The target is a DUF960 domain-containing protein from Vagococcus.

Target sequence: MFDRQNQYYVTKGVQEAVPYQLQYFCWQLILQRAKENDPTMDYLQIIEFDVDTEHELLTIVHRQEKPEVKQIYHLHLFEEYRSLSVKKIWAIDDGQAQTMLLPEEY

Starting nanobody, numbered sequentially along the chain: EVQLLESGGGEVQPGGSLRLSCAASGFTISDYRMSWYRQAPGKQREWVSTISRRGFIDYAESVKGRFTISRDNAKNTLYLQMSSLRAEDTAVYYCAAHRLKPGSGERKTYWGQGTLVTVKP

Computed backbone of the complex, before any changes:
Amino acid sequence: MFDRQNQYYVTKGVQEAVPYQLQYFCWQLILQRAKENDPTMDYLQIIEFDVDTEHELLTIVHRQEKPEVKQIYHLHLFEEYRSLSVKKIWAIDDGQAQTMLLPEEY
Amino acid sequence: EVQLLESGGGEVQPGGSLRLSCAASGFTISDYRMSWYRQAPGKQREWVSTISRRGFIDYAESVKGRFTISRDNAKNTLYLQMSSLRAEDTAVYYCAAHRLKPGSGERKTYWGQGTLVTVKP
Repeated sequence: MFDRQNQYYVTKGVQEAVPYQLQYFCWQLILQRAKENDPTMDYLQIIEFDVDTEHELLTIVHRQEKPEVKQIYHLHLFEEYRSLSVKKIWAIDDGQAQTMLLPEEY
Repeated sequence: EVQLLESGGGEVQPGGSLRLSCAASGFTISDYRMSWYRQAPGKQREWVSTISRRGFIDYAESVKGRFTISRDNAKNTLYLQMSSLRAEDTAVYYCAAHRLKPGSGERKTYWGQGTLVTVKP
């Protein structure tokens, strides 16, 4: 799952809501989990964002449901990330394509 | 029993058009994320287009502006209208239905048997 040689796509909703640099970072988190020889990799990867503009902090939770795995990242809220307009995205592997999408776009 | 049956493939000249159909039985297509894929000889199967359960539509960059995905829920049928066809569009085209069950970890993808599209000079 999430094989590096497969094709990776983002929906229009993600393109409009998530800055490209943050899309790329999220893909790297997913690919790193898959690369760690994870027989427990879930076909559904969930990324949640918490933006704190007062403290210039972006918190990212990268999780999956089965089995439960959760990693938390605390990042500086770089200027290019300020256009982020959603709190959650999904990445799914449906057998041939790996798609980053908003949950409502499923 | 879930079945997907593609039809509408054939031989066409460059610049031509074809409409593919994917008739579904055993499930209601509006409950599924529905996609078209294609596989040219000697290549990996590649994603073409998807229509979500709520009607969100996405296309591969190589077909954007030339192909239109749609569905007719009353006929339980998925369509792919292809226009401005090129030699590189020659492939077997597959319909797929994907079901995601959040919280369970279950994923199911159903595939049709494919319909051949050949674009000739």

All structures and outcomes here come from computational prediction, and none has been measured.

## Position 53

The starting design is the first reference, and its R53, in CDR2, rests against target Y106. What does R53→F do?

Computed binding goes down sharply, and no reliable complex emerges. Y106 ends the target chain just after E104 and E105, so this acidic patch may favor arginine's positive charge over an uncharged ring.

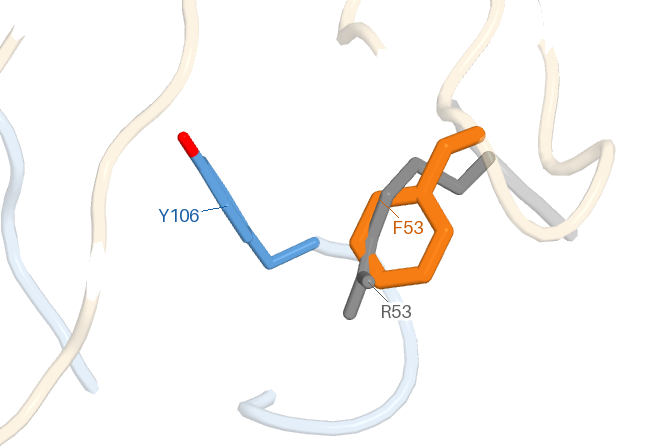
R53→F beside target Y106, with the old side chain gray, the new one orange and the target blue. Only one of the repeated predictions is pictured each time, with dashes for its possible hydrogen bonds; the discussion ignores those that don't recur across predictions.

## Positions 103 and 109

In CDR3, the backbone of G103 hydrogen-bonds to target E65 and K66, while T109 bonds to the backbone of target D94. How does G103→W/T109→R fare?

This candidate is a far poorer predicted binder, with no dependable placement. Either larger side chain could crowd the loop, but their effects cannot be separated.

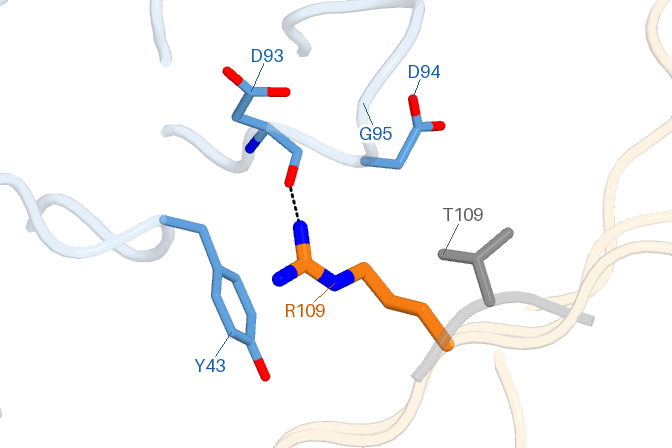
T109→R with target Y43, D93, D94 and G95.

## Position 98

Binder H98, in CDR3, lies against target D94. What follows from H98→V?

The replacement is predicted to be neutral, and the reference stays. Valine still meets D94, while binder R33 gains contact with target I92 and binder R45 loses target Q96. Histidine's polar ring therefore seems dispensable.

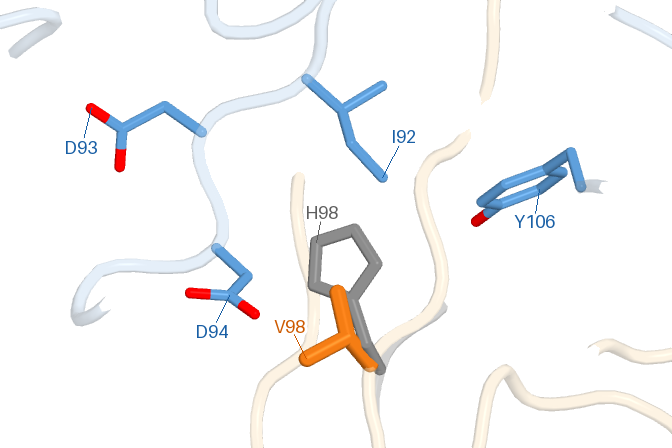
H98→V with target I92, D93, D94 and Y106.

## Positions 56 and 100

Binder F56, in CDR2, covers target E104 and E105. L100, in CDR3, touches target L44 and Y106, and its backbone hydrogen-bonds to Y106. What happens with F56→Y/L100→V?

The pair is predicted to be strongly deleterious, leaving the binding arrangement uncertain. Valine may be too short for leucine's hydrophobic contacts, or the added hydroxyl may fit poorly.

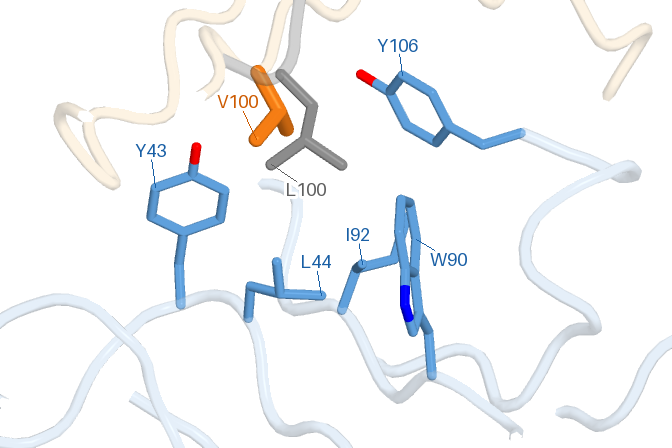
L100→V, laid onto the reference pose, with target Y43, L44, W90, I92 and Y106.

## Positions 56 and 98

What about F56→Y/H98→G, which alters the binder's contacts with target E104 and E105 at one site and D94 at the other?

It comes out far behind in the prediction, without a trustworthy pose. Glycine may leave a gap and loosen CDR3. F56→Y is shared with the previous candidate and is also a suspect, though neither isolates it.

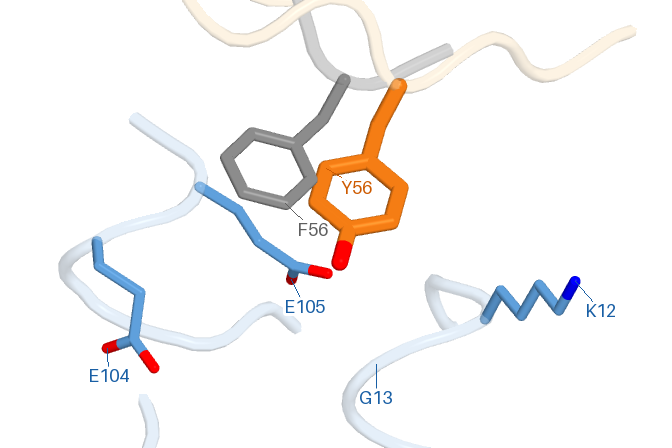
F56→Y with target K12, G13, E104 and E105.

## Position 103

Binder G103 reaches target E65 and K66 through its backbone. What does G103→Q do on its own?

The candidate is predicted to bind much more weakly, and its contacts cannot be read with confidence. The loop may need a backbone shape, or a close approach, that glycine allows.

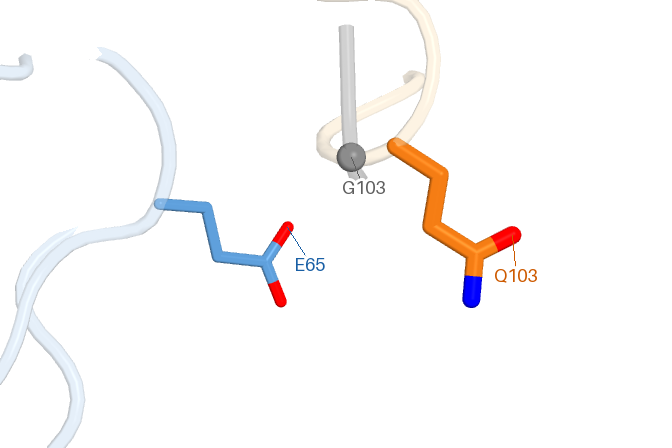
G103→Q beside target E65.

## Positions 100 and 103

Binder L100 sits against target L44 and Y106, and G103 bonds to target E65 and K66. How does L100→Y/G103→L compare with the reference?

Computed binding falls steeply, and no clear pose remains. Losing G103 could be enough, given the glutamine result, so this says little about tyrosine at 100.

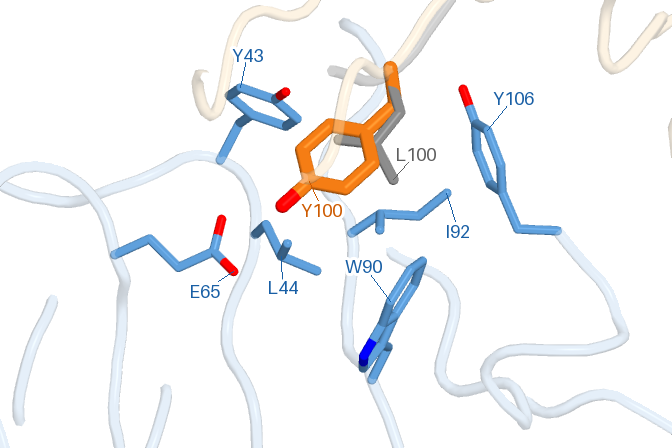
L100→Y, laid onto the reference pose, with target Y43, L44, E65, W90, I92 and Y106.

## Positions 98 and 104

In CDR3, H98 contacts target D94, while S104 only grazes target K66. What is the effect of H98→F/S104→D?

Computed binding goes up, and this candidate becomes the reference. F98 keeps D94 and adds target I92 and Y106. D104 makes no lasting contact, and binder G103 loses its bond to target E65. A large nonpolar ring plausibly fills this site better than histidine or valine, although the gain cannot be assigned to either replacement alone.

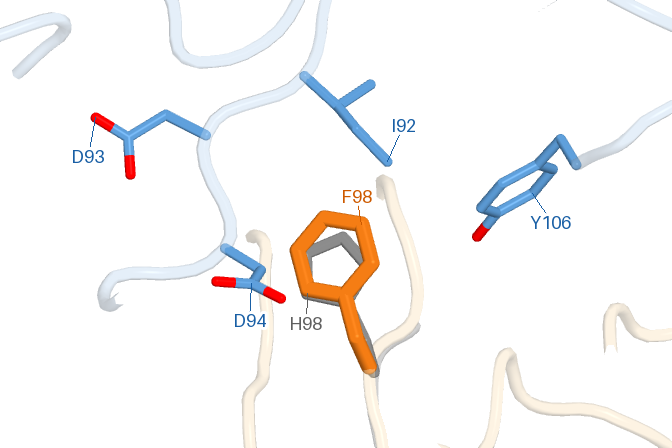
H98→F with target I92, D93, D94 and Y106.

## Position 99

Binder R99, in CDR3, has only marginal contact with target Y106. What does R99→G do?

It is predicted to be strongly deleterious. Glycine still brushes Y106, but binder T109 loses its hydrogen bond to the backbone of target D94. Arginine may support the loop's shape or help through its charge near an acidic surface.

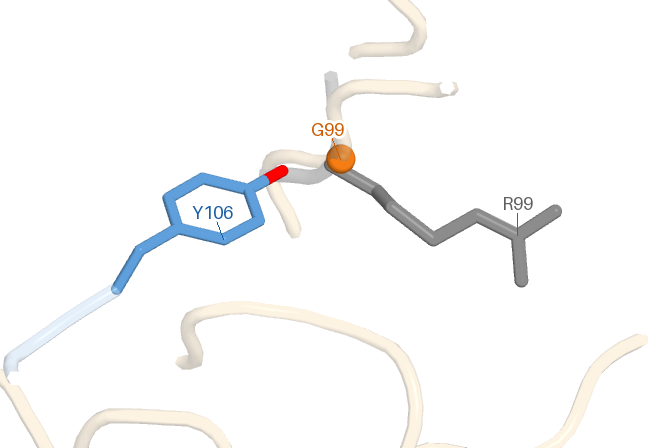
R99→G beside target Y106.

## Positions 58 and 107

Binder D58, in CDR2, touches target T11 and bonds to the K12 backbone, close to the like-charged E105. Binder R107, in CDR3, lies against target Y43 and hydrogen-bonds to it and to the D93 backbone. How does D58→Q/R107→I fare?

It is a much poorer predicted binder, with no settled position on the target. Any relief of charge repulsion is probably outweighed by disrupted hydrogen bonds at one or both sites.

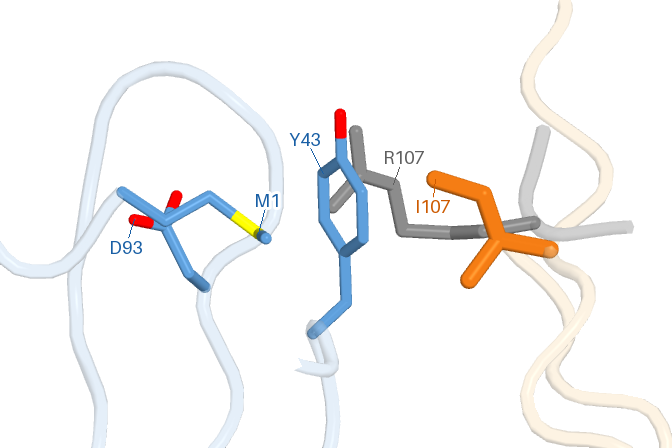
R107→I with target M1, Y43 and D93.

## Position 52

Binder S52, in CDR2, lightly touches target E105 and Y106. What comes of adding a methyl group with S52→T?

Computed binding drops a long way, and the complex is no longer placed reliably. Serine's faint contacts do not explain so large an effect, but there may be no room for a branched side chain.

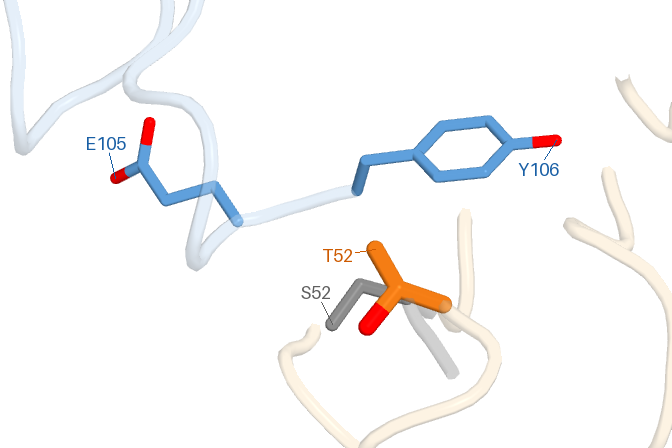
S52→T with target E105 and Y106.

## Positions 54 and 98

Binder R54, in CDR2, skims target E104 and Y106, while F98 lies against target I92, D94 and Y106. Where does R54→Q/F98→V land?

It comes out far behind in the prediction, with no dependable structure. Valine only matched histidine earlier, so it may give up phenylalanine's extra packing. The lost charge at 54 could add to the cost.

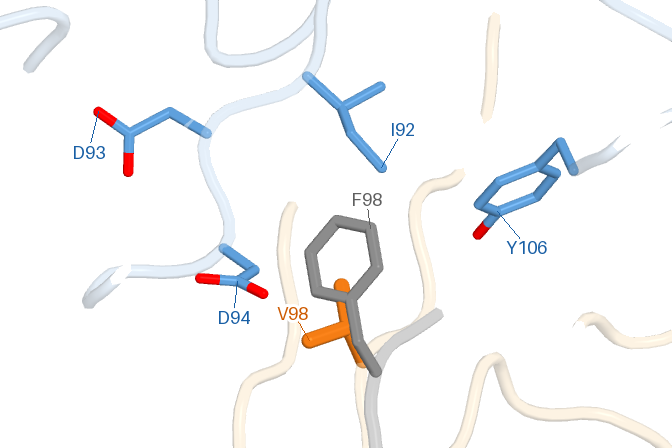
F98→V with target I92, D93, D94 and Y106.

## Positions 98 and 101

Binder F98 contacts target I92, D94 and Y106, whereas K101, also in CDR3, has no consistent partner. What happens with F98→G/K101→D?

The candidate is predicted to bind far more weakly, and its pose is uncertain. Removing the ring could leave a cavity, and reversing the charge could repel the acidic target. Either or both may be responsible.

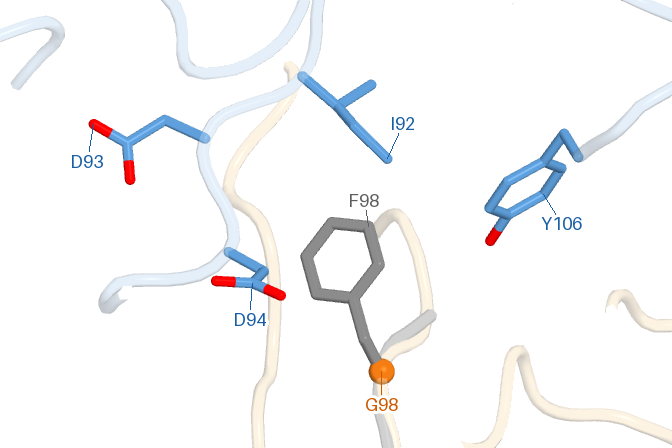
F98→G, laid onto the reference pose, with target I92, D93, D94 and Y106.

## Position 53 again

Binder R53 still rests on target Y106. What does the charge reversal R53→E do?

It is predicted to be highly deleterious, yielding no convincing complex. Glutamate may be repelled by the target's acidic end. Together with the phenylalanine result, this suggests that arginine's charge or reach matters here.

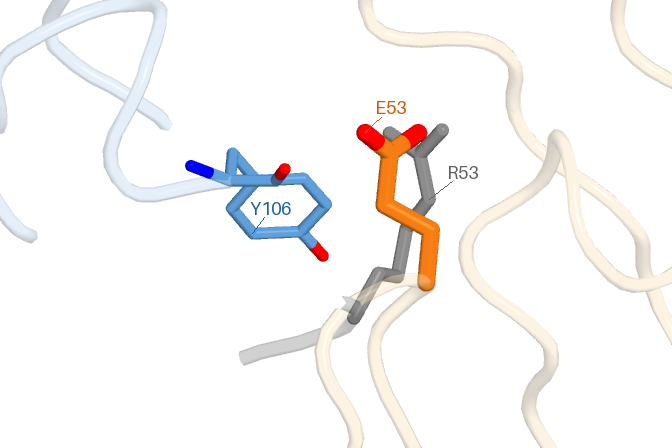
R53→E beside target Y106.

## Position 54

Binder R54 makes only glancing contact with target E104 and Y106. How does R54→M compare?

Computed binding goes down, though less drastically than with the replacements at 53. Methionine keeps the same light contacts, while the backbone of binder R45 loses a hydrogen bond to target Q7. The local contacts do not explain the drop, which may reflect lost longer-range attraction to E104.

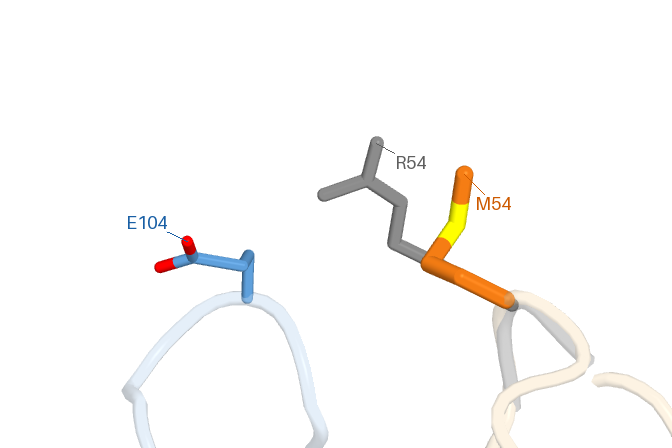
R54→M beside target E104.

## Position 102

Binder P102, in CDR3, touches target W90 in the starting design but has no stable contact in the reference. What follows from P102→R?

The candidate is predicted to bind more tightly and becomes the reference. R102 lies against target L44 and forms a salt bridge with E65, while binder W47 gains a hydrogen bond to target Y9. Arginine probably suits the site because its hydrocarbon stem meets a nonpolar surface while its charged tip reaches an acid.

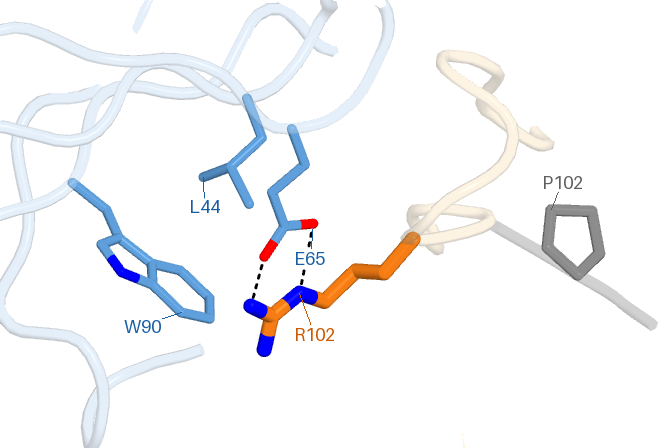
P102→R, with the previous binder laid onto the new pose, beside target L44, E65 and W90.

## Position 104

Binder D104 now just brushes target K66. What does lengthening it with D104→E do?

The replacement is predicted to be beneficial and is kept. Contact with K66 remains faint, while binder L100 gains contact with target I92. The longer acid might interact better with the lysine or subtly shift the loop, but the contacts do not settle the reason.

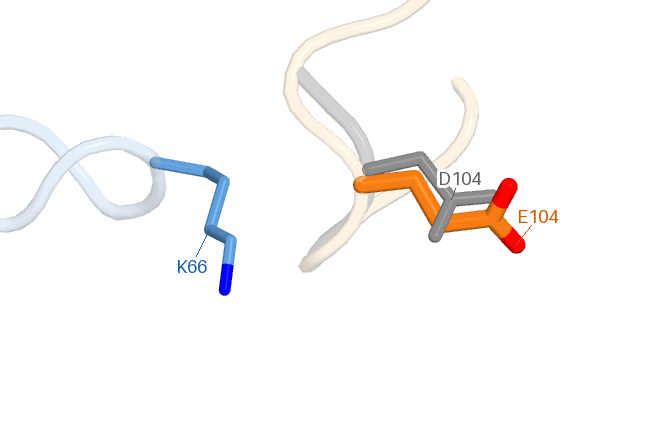
Binder D104→E beside target K66.

## What the predictions favor

The best design carries H98→F/P102→R/S104→E, all in CDR3. It is a far better predicted binder than the start, and its interface is modelled with confidence.

Final sequence: EVQLLESGGGEVQPGGSLRLSCAASGFTISDYRMSWYRQAPGKQREWVSTISRRGFIDYAESVKGRFTISRDNAKNTLYLQMSSLRAEDTAVYYCAAFRLKRGEGERKTYWGQGTLVTVKP

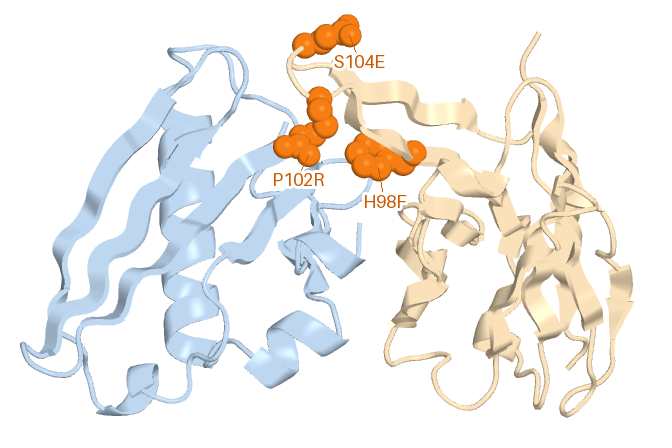
The whole final complex, with the target pale blue, the binder pale orange and the side chains that differ from the start as orange spheres.

The predictions favor a CDR3 that combines hydrophobic packing with long, positive side chains. Binder F98 and L100 together cover target Y43, L44, I92, D93, D94 and Y106. Beside them, binder R102 and R107 form salt bridges with target E65 and D93, respectively, and binder T109 bonds to the target's D94 backbone. Glycine is favored at binder position 103, and glutamate over aspartate at 104.

At the target's acidic C-terminal end, the predictions favor arginines at binder positions 53 and 54 and a small serine at 52. In the final model, binder S52 and R33 bond to the backbone of target E105, F56 covers target E104 and E105, and D58 bonds to the backbone of target K12. Binder framework residues Y37, R45, W47 and W111 complete the interface against target Q7, Y9, D94, Q96 and A97, although no candidate tests them.

The single replacements argue against removing arginine at binder position 53, 54 or 99, branching at 52, or adding a side chain at 103. The paired replacements give weaker warnings against glycine at 98 and against disturbing F56, D58, L100 or R107. As S52, R54 and R99 show, a binder residue with little direct contact can still matter to predicted binding.